User: What catches my eye on this target, the Fe2OG dioxygenase domain-containing protein from Tetrapoda, is a tyrosine in a loop just after a helix, because it offers a binder both a flat ring and a polar hydroxyl. The binder is a nanobody, and I want to learn which of its side chains suit that site.
Target sequence: MVPEKLPAWLRVYTEKISSLGVFGGNSANHVLVNEYKAGEGIMPHEDGPLYYPTVTTISLGAHILLDFYLPVDQESLEEQHQVNKTEEQRHVFSLLLEPRSLLLLREDLYTSYLHGIRPVTCDALSPRVANLEHCHAHPDHMLQRGTRVSLTIRYVPKVLKTSLFLGKGRKLREM
Starting nanobody sequence: EVQLVESGGGLVQAGGSLRLSCVASGIGANLNNMAWYRQPPGNERDWVATILGGNTFYADSVKGRFTVSRDNAKNTLYLQMNSLEPEDTATYYCWDVRRRIWGQGTLVTVSS

A model of the two together, with the target as the first chain:
């Protein structure tokens, strides 16, 4: 992805989020825009190690259910105890991201758990939805998915990119 | 550097109760993000419960019977197990989710 100058309207949001101090005194310099239609999702994953370990996400249009999974432990892989478990068996909790909400995903959640979005068209809310008491949704309702647009706002350290560039760009190709 | 030591396992009759302890030690040890797992004989380790900040989460098979708690002053994580069934027989492990460190385990045997 080629870096682009942020539009003025988007810079207002990135500056406001940065003023909260969530990026260790740095200003956000990267925005990823994604669209998720009903039935679309993303497999459980960790974000890359080159980002500052706090990420922010604005949700627009429709809700999503962001699922958190226990990581696969290297010791358990060697003993082959967790290698056969389904993703659902590793699910621990979820967050309901309502339209016009801001999520701050900080160190422990960012580095400790995998996160993903199930590829479904409808969400059942359960006691595993950790933030439901702070949401408008009723716990007994099924929520129909619509089209969600996310603005994922990050800080990408320039020093790391410059170092890799000067050291020849095998990592840049992987990025 | 962080070490986890479980205790409190043993033999108990069905319907009984046990309380497991997991003592965390070492520089930087804390109990903010911890889990309990169990490994039944001849089976994989299964998630039992998680404590994360002020929230607790349980596997469906133990919900209502097991309670996870902690005493931060003693760096000790607890698992209170009530209404035990033979299917609860397993080696129980605590796990530091952030550091991905296991304890040594404590065996619980529930007899009919």
């Amino acid at each position: 992805m080629v870096p682009e100058k942020l539009p003025a309207w988007l810079r207002v949001y990135t500056e406001k989020i940065s003023s909260l101090g969530v990026f260790g005194g740095n200003s956000a310099n990267h925005v990823l825009v994604n669209e998720y239609k009903a039935g679309e999702g993303i497999m459980p994953h960790e974000d890359g190690p080159l980002y500052y370990p706090t990420v922010t996400t604005i949700s627009l249009g429709a809700h999503i259910l962001l699922d958190f999974y226990l990581p696969v432990d290297q010791e358990s892989l060697e003993e082959q105890h967790q290698v056969n478990k389904t993703e659902e068996q590793r699910h621990v909790f979820s967050l309901l991201l309502e339209p016009r909400s801001l999520l701050l995903l900080r160190e422990d959640l960012y580095t400790s758990y995998l996160h993903g979005i199930r590829p479904v068209t409808c969400d059942a809310l359960s006691p595993r939805v950790a933030n439901l008491e702070h949401c408008h949704a009723h716990p007994d309702h099924m929520l129909q998915r619509g089209t969600r647009v996310s603005l994922t706002i990050r800080y990408v350290p320039k020093v790391l990119k410059t170092s890799l560039f000067l050291g020849k760009g095998r990592k840049l190709r992987e990025m | 550097e962080v070490q986890l030591v479980e205790s409190g396992g043993g033999l108990v009759q069905a319907g009984g109760s046990l309380r497991l302890s997991c003592v965390a030690s070492g520089i930087g040890a804390n109990l903010n993000n911890m889990a309990w797992y169990r490994q039944p004989p001849g089976n994989e380790r299964d998630w039992v419960a998680t404590i994360l900040g002020g929230n607790t989460f349980y596997a469906d098979s133990v919900k209502g019977r097991f309670t996870v708690s902690r005493d931060n002053a003693k760096n000790t994580l607890y698992l209170q197990m009530n209404s035990l069934e033979p299917e609860d027989t397993a080696t129980y492990y605590c796990w530091d989710v952030r550091r991905r460190i296991w304890g040594q385990g404590t065996l619980v045997t529930v007899s009919s």
What does the starting complex look like?

Advisor: That tyrosine is the target's Tyr113. All structures and binding effects discussed here are computed, not measured. Numbering runs sequentially along each chain, so it differs from standard antibody schemes. In the starting model, the binder's Asn33 (CDR1) hydrogen-bonds to Tyr113, while Leu52 (CDR2) and Val97 (CDR3) rest against it. Nearby, the binder's Asn32 hydrogen-bonds to the target's Asp108. Phe57 (CDR2) covers Val92, Phe93 and Ala130, and Arg100 (CDR3) forms a salt bridge with Glu46 and touches Pro71. This design is the first reference, meaning the best design so far.

User: Start with CDR1 and CDR2. If Asn32Arg + Asn33Asp + Phe57Trp went into the binder, would the complex with the target be more or less stable?

Advisor: Less stable, by a wide predicted margin, so the reference stands. The old side chains gave hydrogen bonds to Asp108 and Tyr113 and a nonpolar contact with Val92, Phe93 and Ala130. The model settles on no reliable placement for the new ones. Asp33 may contribute by bringing negative charge near the acidic Asp108, but the three mutations are not separated.

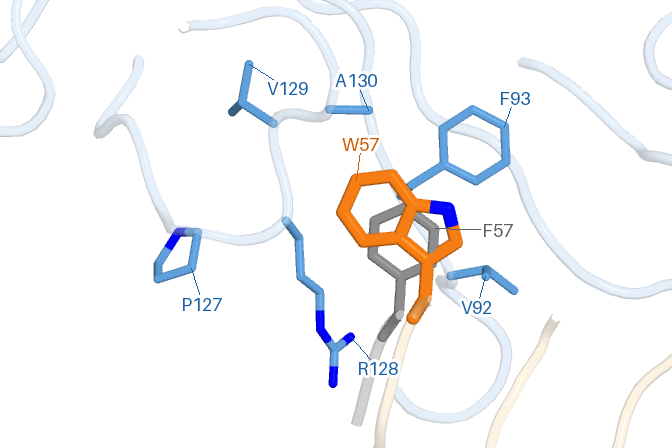
Close-up of Phe57Trp, with the old side chain in gray, the new one in orange and the target's Val92, Phe93, Pro127, Arg128, Val129 and Ala130 in blue. These views use one predicted model apiece and draw its polar contacts as dashes; some don't hold up in repeat predictions, and the text doesn't count them.

User: Now a single change in CDR3. Is it correct to say that the Arg100Met variant outperforms the reference in binding the target?

Advisor: Incorrect; it is predicted to underperform badly, and Arg100 stays. Arginine pairs with the target's Glu46 and lies against Pro71, whereas Met100 has no dependable modelled position. Methionine can still offer a nonpolar surface but carries no charge, so losing the partner for Glu46 is the likely problem.

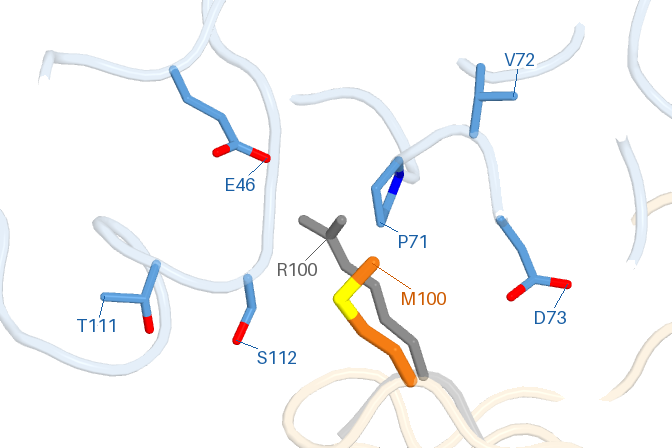
Close-up of Arg100Met, laid onto the earlier design's pose, with the target's Glu46, Pro71, Val72, Asp73, Thr111 and Ser112.

User: I would appreciate your view on a triple variant, Phe57Met + Ala59Gly + Arg100Lys: does it make the binder stick better to the target?

Advisor: No, it makes predicted binding much worse, and none of the three is kept. Phe57 had its contact with Val92, Phe93 and Ala130, Ala59 only grazed Arg128, and Arg100 held Glu46 and Pro71. No trustworthy contacts can be read for the replacements. Lys100 keeps the positive charge, so the loss of the aromatic ring at position 57 is a plausible suspect, though not an isolated one.

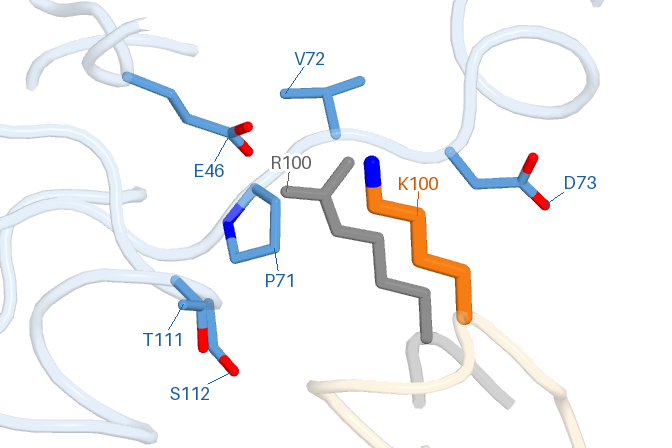
Close-up of Arg100Lys, with the target's Glu46, Pro71, Val72, Asp73, Thr111 and Ser112.

User: Report the expected binding outcome of Phe57Trp + Tyr58Phe + Arg100Lys relative to the reference.

Advisor: Likely improved relative to the reference, so all three mutations are carried forward. Trp57 still covers Val92 and Phe93 but gives up Ala130. Phe58, like Tyr58 before it, sits only at the edge of Arg128. Lys100 loses the salt bridge with Glu46, keeps Pro71 and reaches Asp73, where its positive charge should be welcome. Val97 also gains Pro71, while Asp46 loses its salt bridge with Lys85 and Leu52 loses Phe93. This mixed tally does not explain the gain or show which mutation matters.

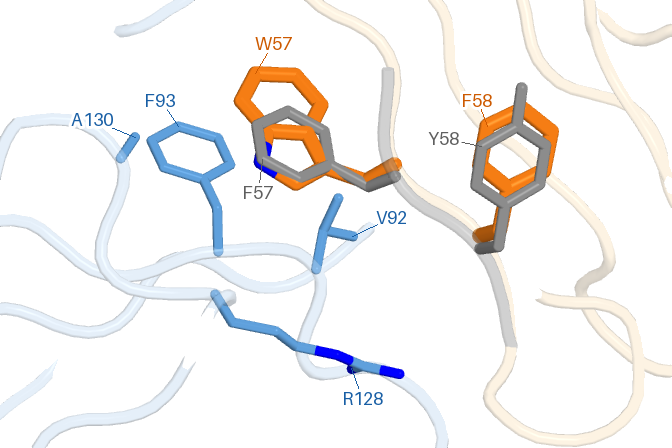
Close-up of Phe57Trp and Tyr58Phe, with the target's Val92, Phe93, Arg128 and Ala130.

User: The reference now has Lys100. Is the binding of the binder to the target lower or higher after Lys100Leu?

Advisor: Lower, according to the prediction, so Lys100 remains. The lysine touches the target's Pro71 and Asp73; the leucine has no clear modelled placement. Leucine could suit the proline, but it offers nothing charged to the acidic Asp73, which probably counts against it.

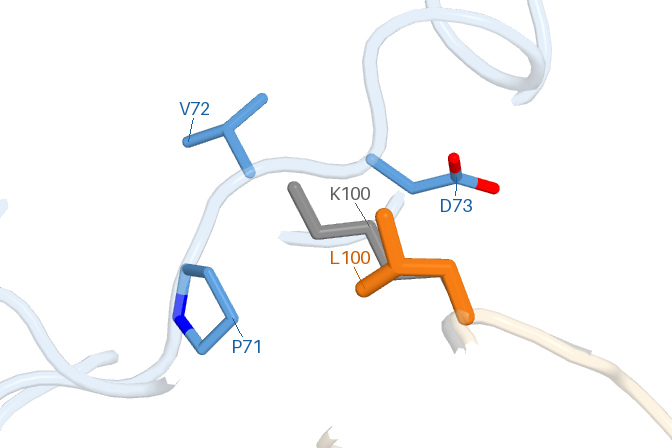
Close-up of Lys100Leu, laid onto the earlier design's pose, with the target's Pro71, Val72 and Asp73.

User: For the Leu52Ile + Phe58Tyr + Val97Ile variant, spanning CDR2 and CDR3, indicate the direction of any change in binding to the target.

Advisor: Downward: predicted binding deteriorates greatly, and the reference is unchanged. There, Leu52 meets the target's Tyr113, Val97 meets Pro71 and Tyr113, and Phe58 lies at the fringe of Arg128. The variant's own contacts cannot be read with confidence. Positions 52 and 97 both stay nonpolar, so the known contacts do not explain so large a drop, nor which mutation causes it.

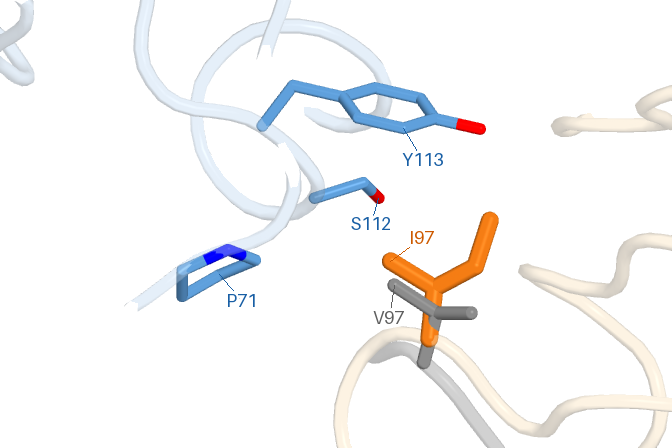
Close-up of Val97Ile, with the target's Pro71, Ser112 and Tyr113.

User: Take position 52 alone. If Leu52Arg went into the binder, would the complex with the target be more or less stable?

Advisor: Less stable, and strongly so in the prediction; Leu52 stays. Leucine lies against the target's Tyr113, and no reliable pose replaces that contact. A long, charged arginine is probably a poor substitute for a compact nonpolar side chain here.

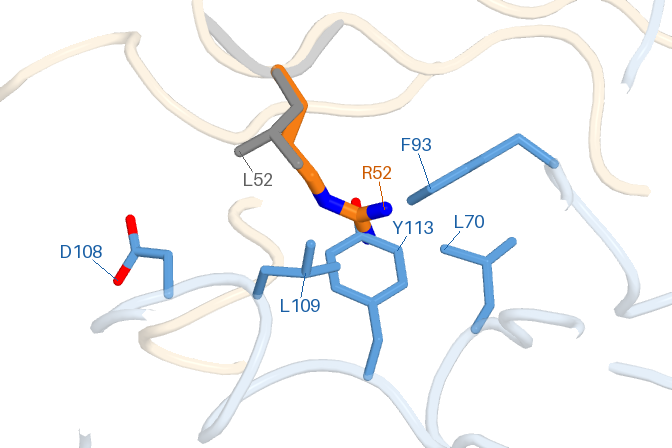
Close-up of Leu52Arg, laid onto the earlier design's pose, with the target's Leu70, Phe93, Asp108, Leu109 and Tyr113.

User: Back to CDR1. Is it correct to say that the Asn33Lys variant outperforms the reference in binding the target?

Advisor: Incorrect; it is predicted to underperform by a large margin, so Asn33 is retained. In the reference, Asn33 touches Asp108 and Tyr113 and hydrogen-bonds to Ser112 and Tyr113. Lys33 has no well-defined pose. Its positive charge might have suited Asp108, so its greater length is the likelier difficulty.

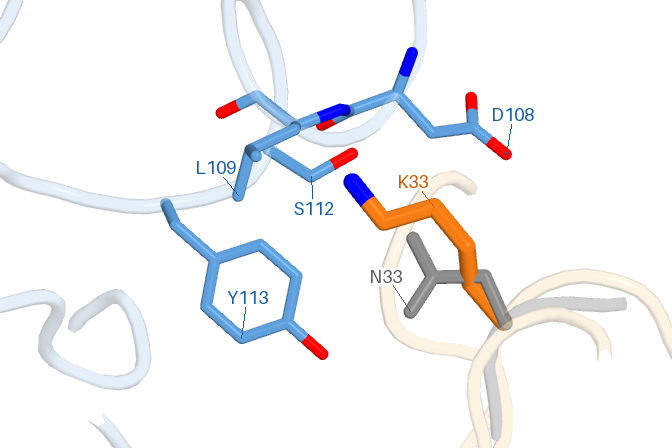
Close-up of Asn33Lys, laid onto the earlier design's pose, with the target's Asp108, Leu109, Ser112 and Tyr113.

User: I am also weighing a polar side chain in CDR2: does Trp57Gln make the binder stick better to the target?

Advisor: No, it makes predicted binding much worse, and Trp57 stays. The tryptophan covers the target's Val92 and Phe93, two residues that offer little to a polar group. Glutamine has no ring and is not placed reliably, so the loss of aromatic, nonpolar surface is the probable reason.

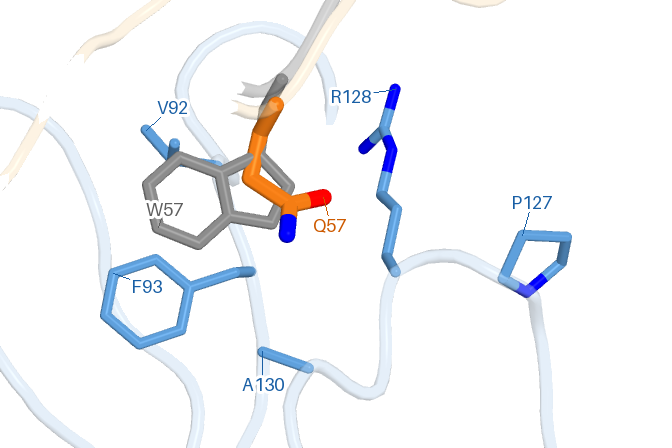
Close-up of Trp57Gln, with the target's Val92, Phe93, Pro127, Arg128 and Ala130.

User: Report the expected binding outcome of Trp57Thr + Phe58Trp + Lys100Arg relative to the reference.

Advisor: Likely impaired relative to the reference, and severely, so none is adopted. Trp57 had Val92 and Phe93, Phe58 lay only near Arg128, and Lys100 had Pro71 and Asp73. The model supports no firm contacts for the new trio. Arg100 preserves the positive charge, whereas Thr57 is small and lacks a ring, which may be the larger fault. The combination cannot confirm it.

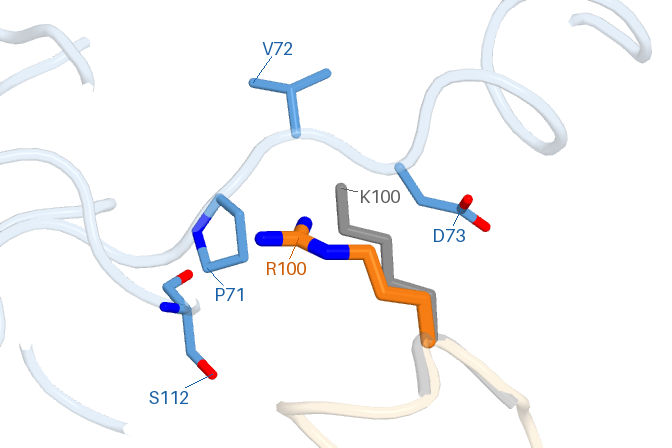
Close-up of Lys100Arg, laid onto the earlier design's pose, with the target's Pro71, Val72, Asp73 and Ser112.

User: What about a greasy side chain without a ring? Is the binding of the binder to the target lower or higher after Trp57Leu?

Advisor: Much lower, by prediction, and Trp57 is kept. Leucine is nonpolar like the tryptophan it replaces, yet no dependable contact with Val92 or Phe93 emerges. That suggests greasiness alone is not enough and that the broad aromatic surface matters.

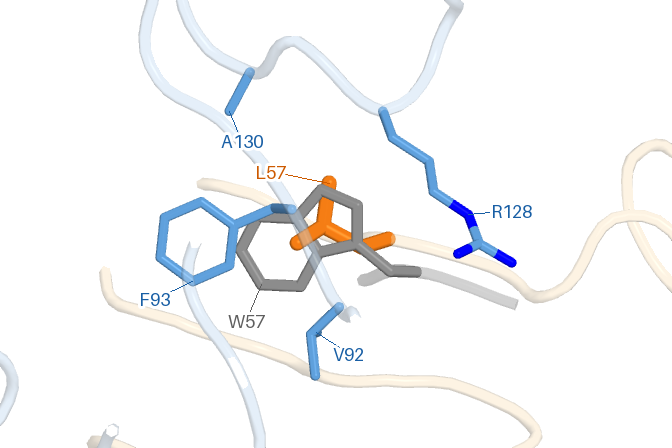
Close-up of Trp57Leu, with the target's Val92, Phe93, Arg128 and Ala130.

User: For the Asn33Ser variant, indicate the direction of any change in binding to the target.

Advisor: Upward: predicted binding improves, and Ser33 joins the reference. Serine keeps the contact with Asp108 and the hydrogen bond to Tyr113, but loses the hydrogen bond to Ser112. Elsewhere, Glu44 gains Asn84 and Thr50 gains Tyr113. A smaller polar side chain may simply fit better, though the direct contacts at position 33 do not account for the gain.

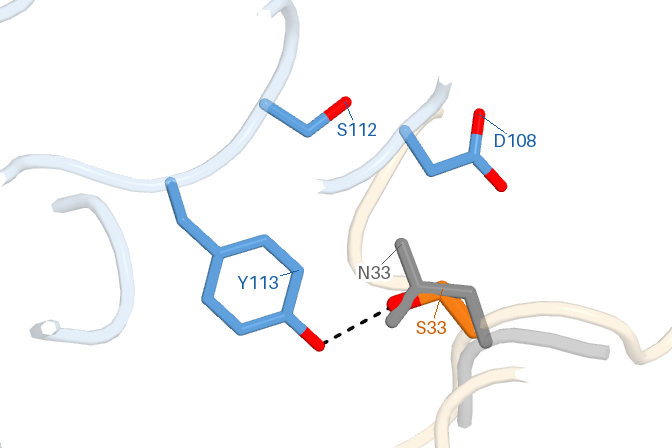
Close-up of Asn33Ser, with the target's Asp108, Ser112 and Tyr113.

User: With Ser33 in place, if Trp57Phe went into the binder, would the complex with the target be more or less stable?

Advisor: About equally stable, as predicted, so the reference keeps Trp57. Phe57 covers the same Val92 and Phe93, which fits the idea that either aromatic ring can serve here. Around it, the backbone of Trp47 gains a hydrogen bond to Asn84, while Glu44 loses its contact with that residue.

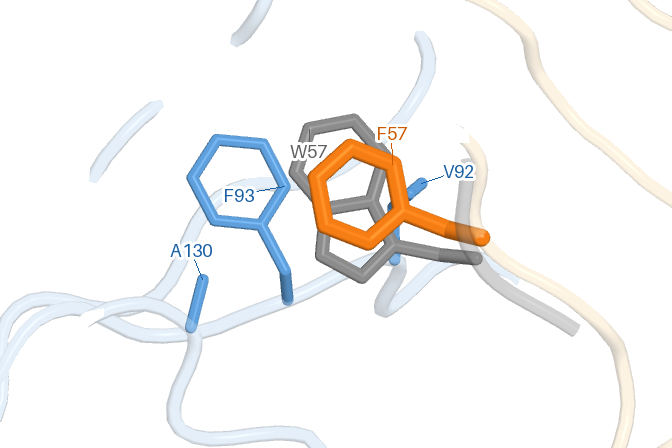
Close-up of Trp57Phe, with the target's Val92, Phe93 and Ala130.

User: Is it correct to say that the Ser33Ala + Leu52Ile + Phe58Val variant outperforms the reference in binding the target?

Advisor: Incorrect; it is predicted to underperform heavily, and all three positions stay as they were. Ser33 touches Asp108 and hydrogen-bonds to Tyr113, Leu52 meets Leu109 and Tyr113, and Phe58 skims Arg128. No secure contacts replace them. Ala33 has no polar group in its side chain to keep the hydrogen bond, a possible cause that this combination cannot isolate.

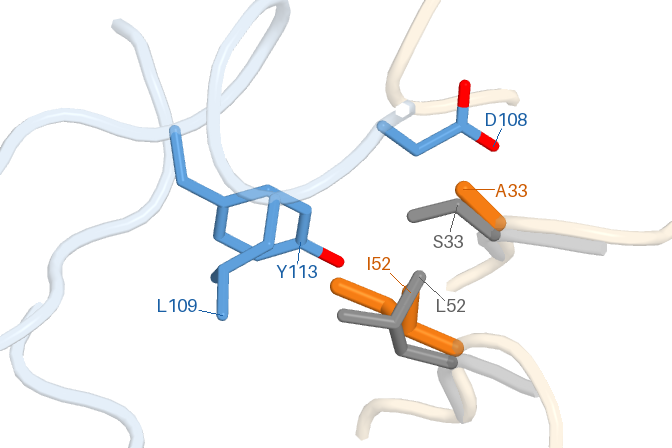
Close-up of Leu52Ile and Ser33Ala, laid onto the earlier design's pose, with the target's Asp108, Leu109 and Tyr113.

User: Does Ala59Trp + Trp95Tyr + Val97Ile, one mutation in CDR2 and two in CDR3, make the binder stick better to the target?

Advisor: No, it makes predicted binding much worse, so none is kept. Trp59 gains the target's Gln89, and Ile97 retains Leu70, Pro71 and Tyr113 just as Val97 had them. Trp95, however, covered Leu70 and Pro71, while Tyr95 merely comes close to Asp73. Lys100 also loses Pro71. The shrunken nonpolar contact around Pro71 may explain the drop, but the three mutations remain entangled.

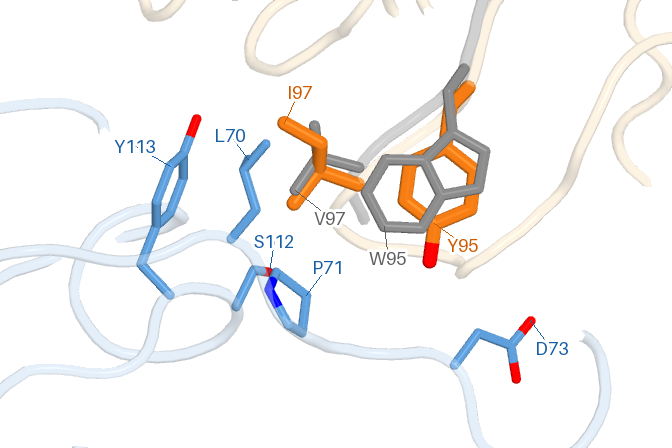
Close-up of Val97Ile and Trp95Tyr, with the target's Leu70, Pro71, Asp73, Ser112 and Tyr113.

User: Report the expected binding outcome of Asn32His, in CDR1, relative to the reference.

Advisor: Likely impaired relative to the reference, so Asn32 stays. Asparagine hydrogen-bonds to the target's Asp108; histidine still touches that aspartate, but without the hydrogen bond, and this is the likely cost. The backbone of Trp47 gains a hydrogen bond to Asn84 as Glu44 loses its contact there.

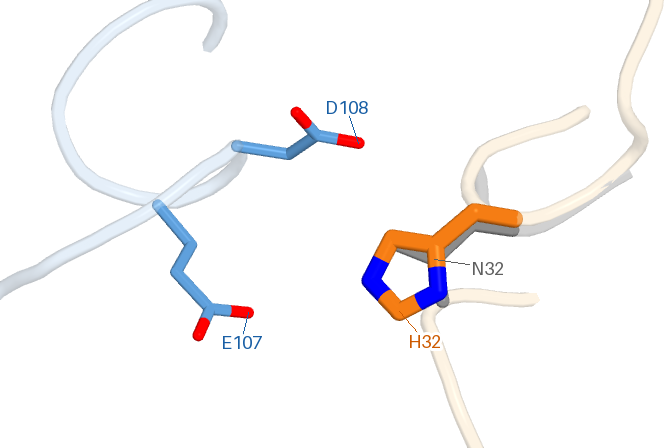
Close-up of Asn32His, with the target's Glu107 and Asp108.

User: Is the binding of the binder to the target lower or higher after Thr50Leu + Trp57Phe + Lys100Arg?

Advisor: Higher, by prediction, and all three mutations enter the reference. Leu50 (CDR2) touches Val92 and Tyr113, as Thr50 did, but with a more nonpolar side chain. Phe57 holds Phe93 and exchanges Val92 for Ala130. Arg100 keeps Pro71, leaves Asp73 and forms a salt bridge with Glu46. Tyr37 gains Val83 and Glu44 gains Lys85, while Trp95 loses Leu70. Trp57Phe alone was level, so the gain may come from the other two or from the combination; the predictions do not separate them.

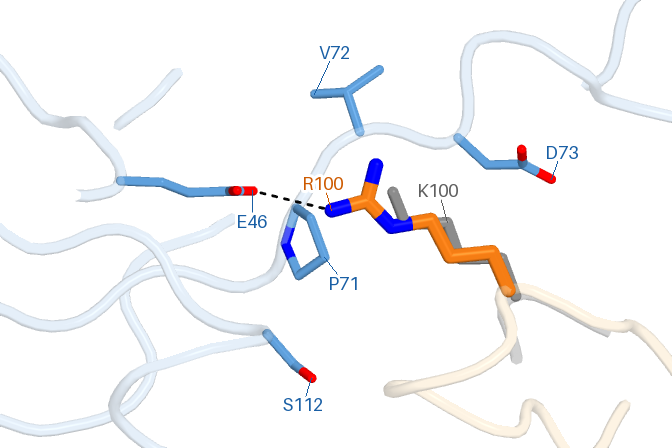
Close-up of Lys100Arg, with the target's Glu46, Pro71, Val72, Asp73 and Ser112.

User: Which design is best overall, and how does it differ from the start?

Advisor: The last variant is the best, and it is predicted to bind far better than the starting design, with moderate confidence in its modelled interface. Positions 57 and 100 have returned to their original Phe and Arg, so the net changes are Asn33Ser, Thr50Leu and Tyr58Phe.
Final nanobody sequence: EVQLVESGGGLVQAGGSLRLSCVASGIGANLNSMAWYRQPPGNERDWVALILGGNTFFADSVKGRFTVSRDNAKNTLYLQMNSLEPEDTATYYCWDVRRRIWGQGTLVTVSS

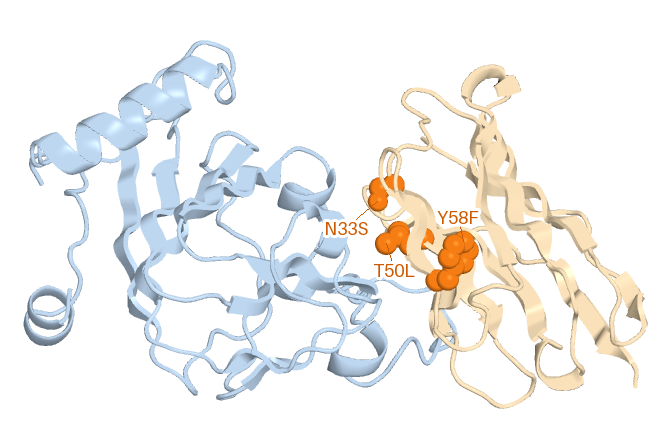
The whole final complex, with the target in pale blue, the binder in pale orange and the side chains that differ from the start as orange spheres.

User: So what does this target want from a binder?

Advisor: The predictions favor a small polar side chain at position 33, beside Asp108 and Tyr113: serine beats asparagine, lysine is much worse, and aspartate and alanine appear only in failed combinations. Position 32 favors asparagine, which hydrogen-bonds to Asp108, over histidine.

Position 57 calls for an aromatic ring over Val92, Phe93 or Ala130. Phenylalanine and tryptophan are about equal, while glutamine and leucine each fail badly alone. Position 100 calls for positive charge near Glu46, Pro71 and Asp73: arginine and lysine both occur in improved designs, while methionine and leucine weaken predicted binding.

Leucine is the safest choice at position 52, against Tyr113 and its neighbors. Arginine there is much worse, and isoleucine appears only in failed combinations. Leu50 and Phe58 arrived with gains but were never tested alone, so their own value is uncertain. Trp95 and Val97 supply nonpolar contact around Pro71 and are best left alone, though their replacements were tried only in combinations. Above all, avoid losing the ring at 57, losing the charge at 100, or putting long charged side chains at 33 or 52.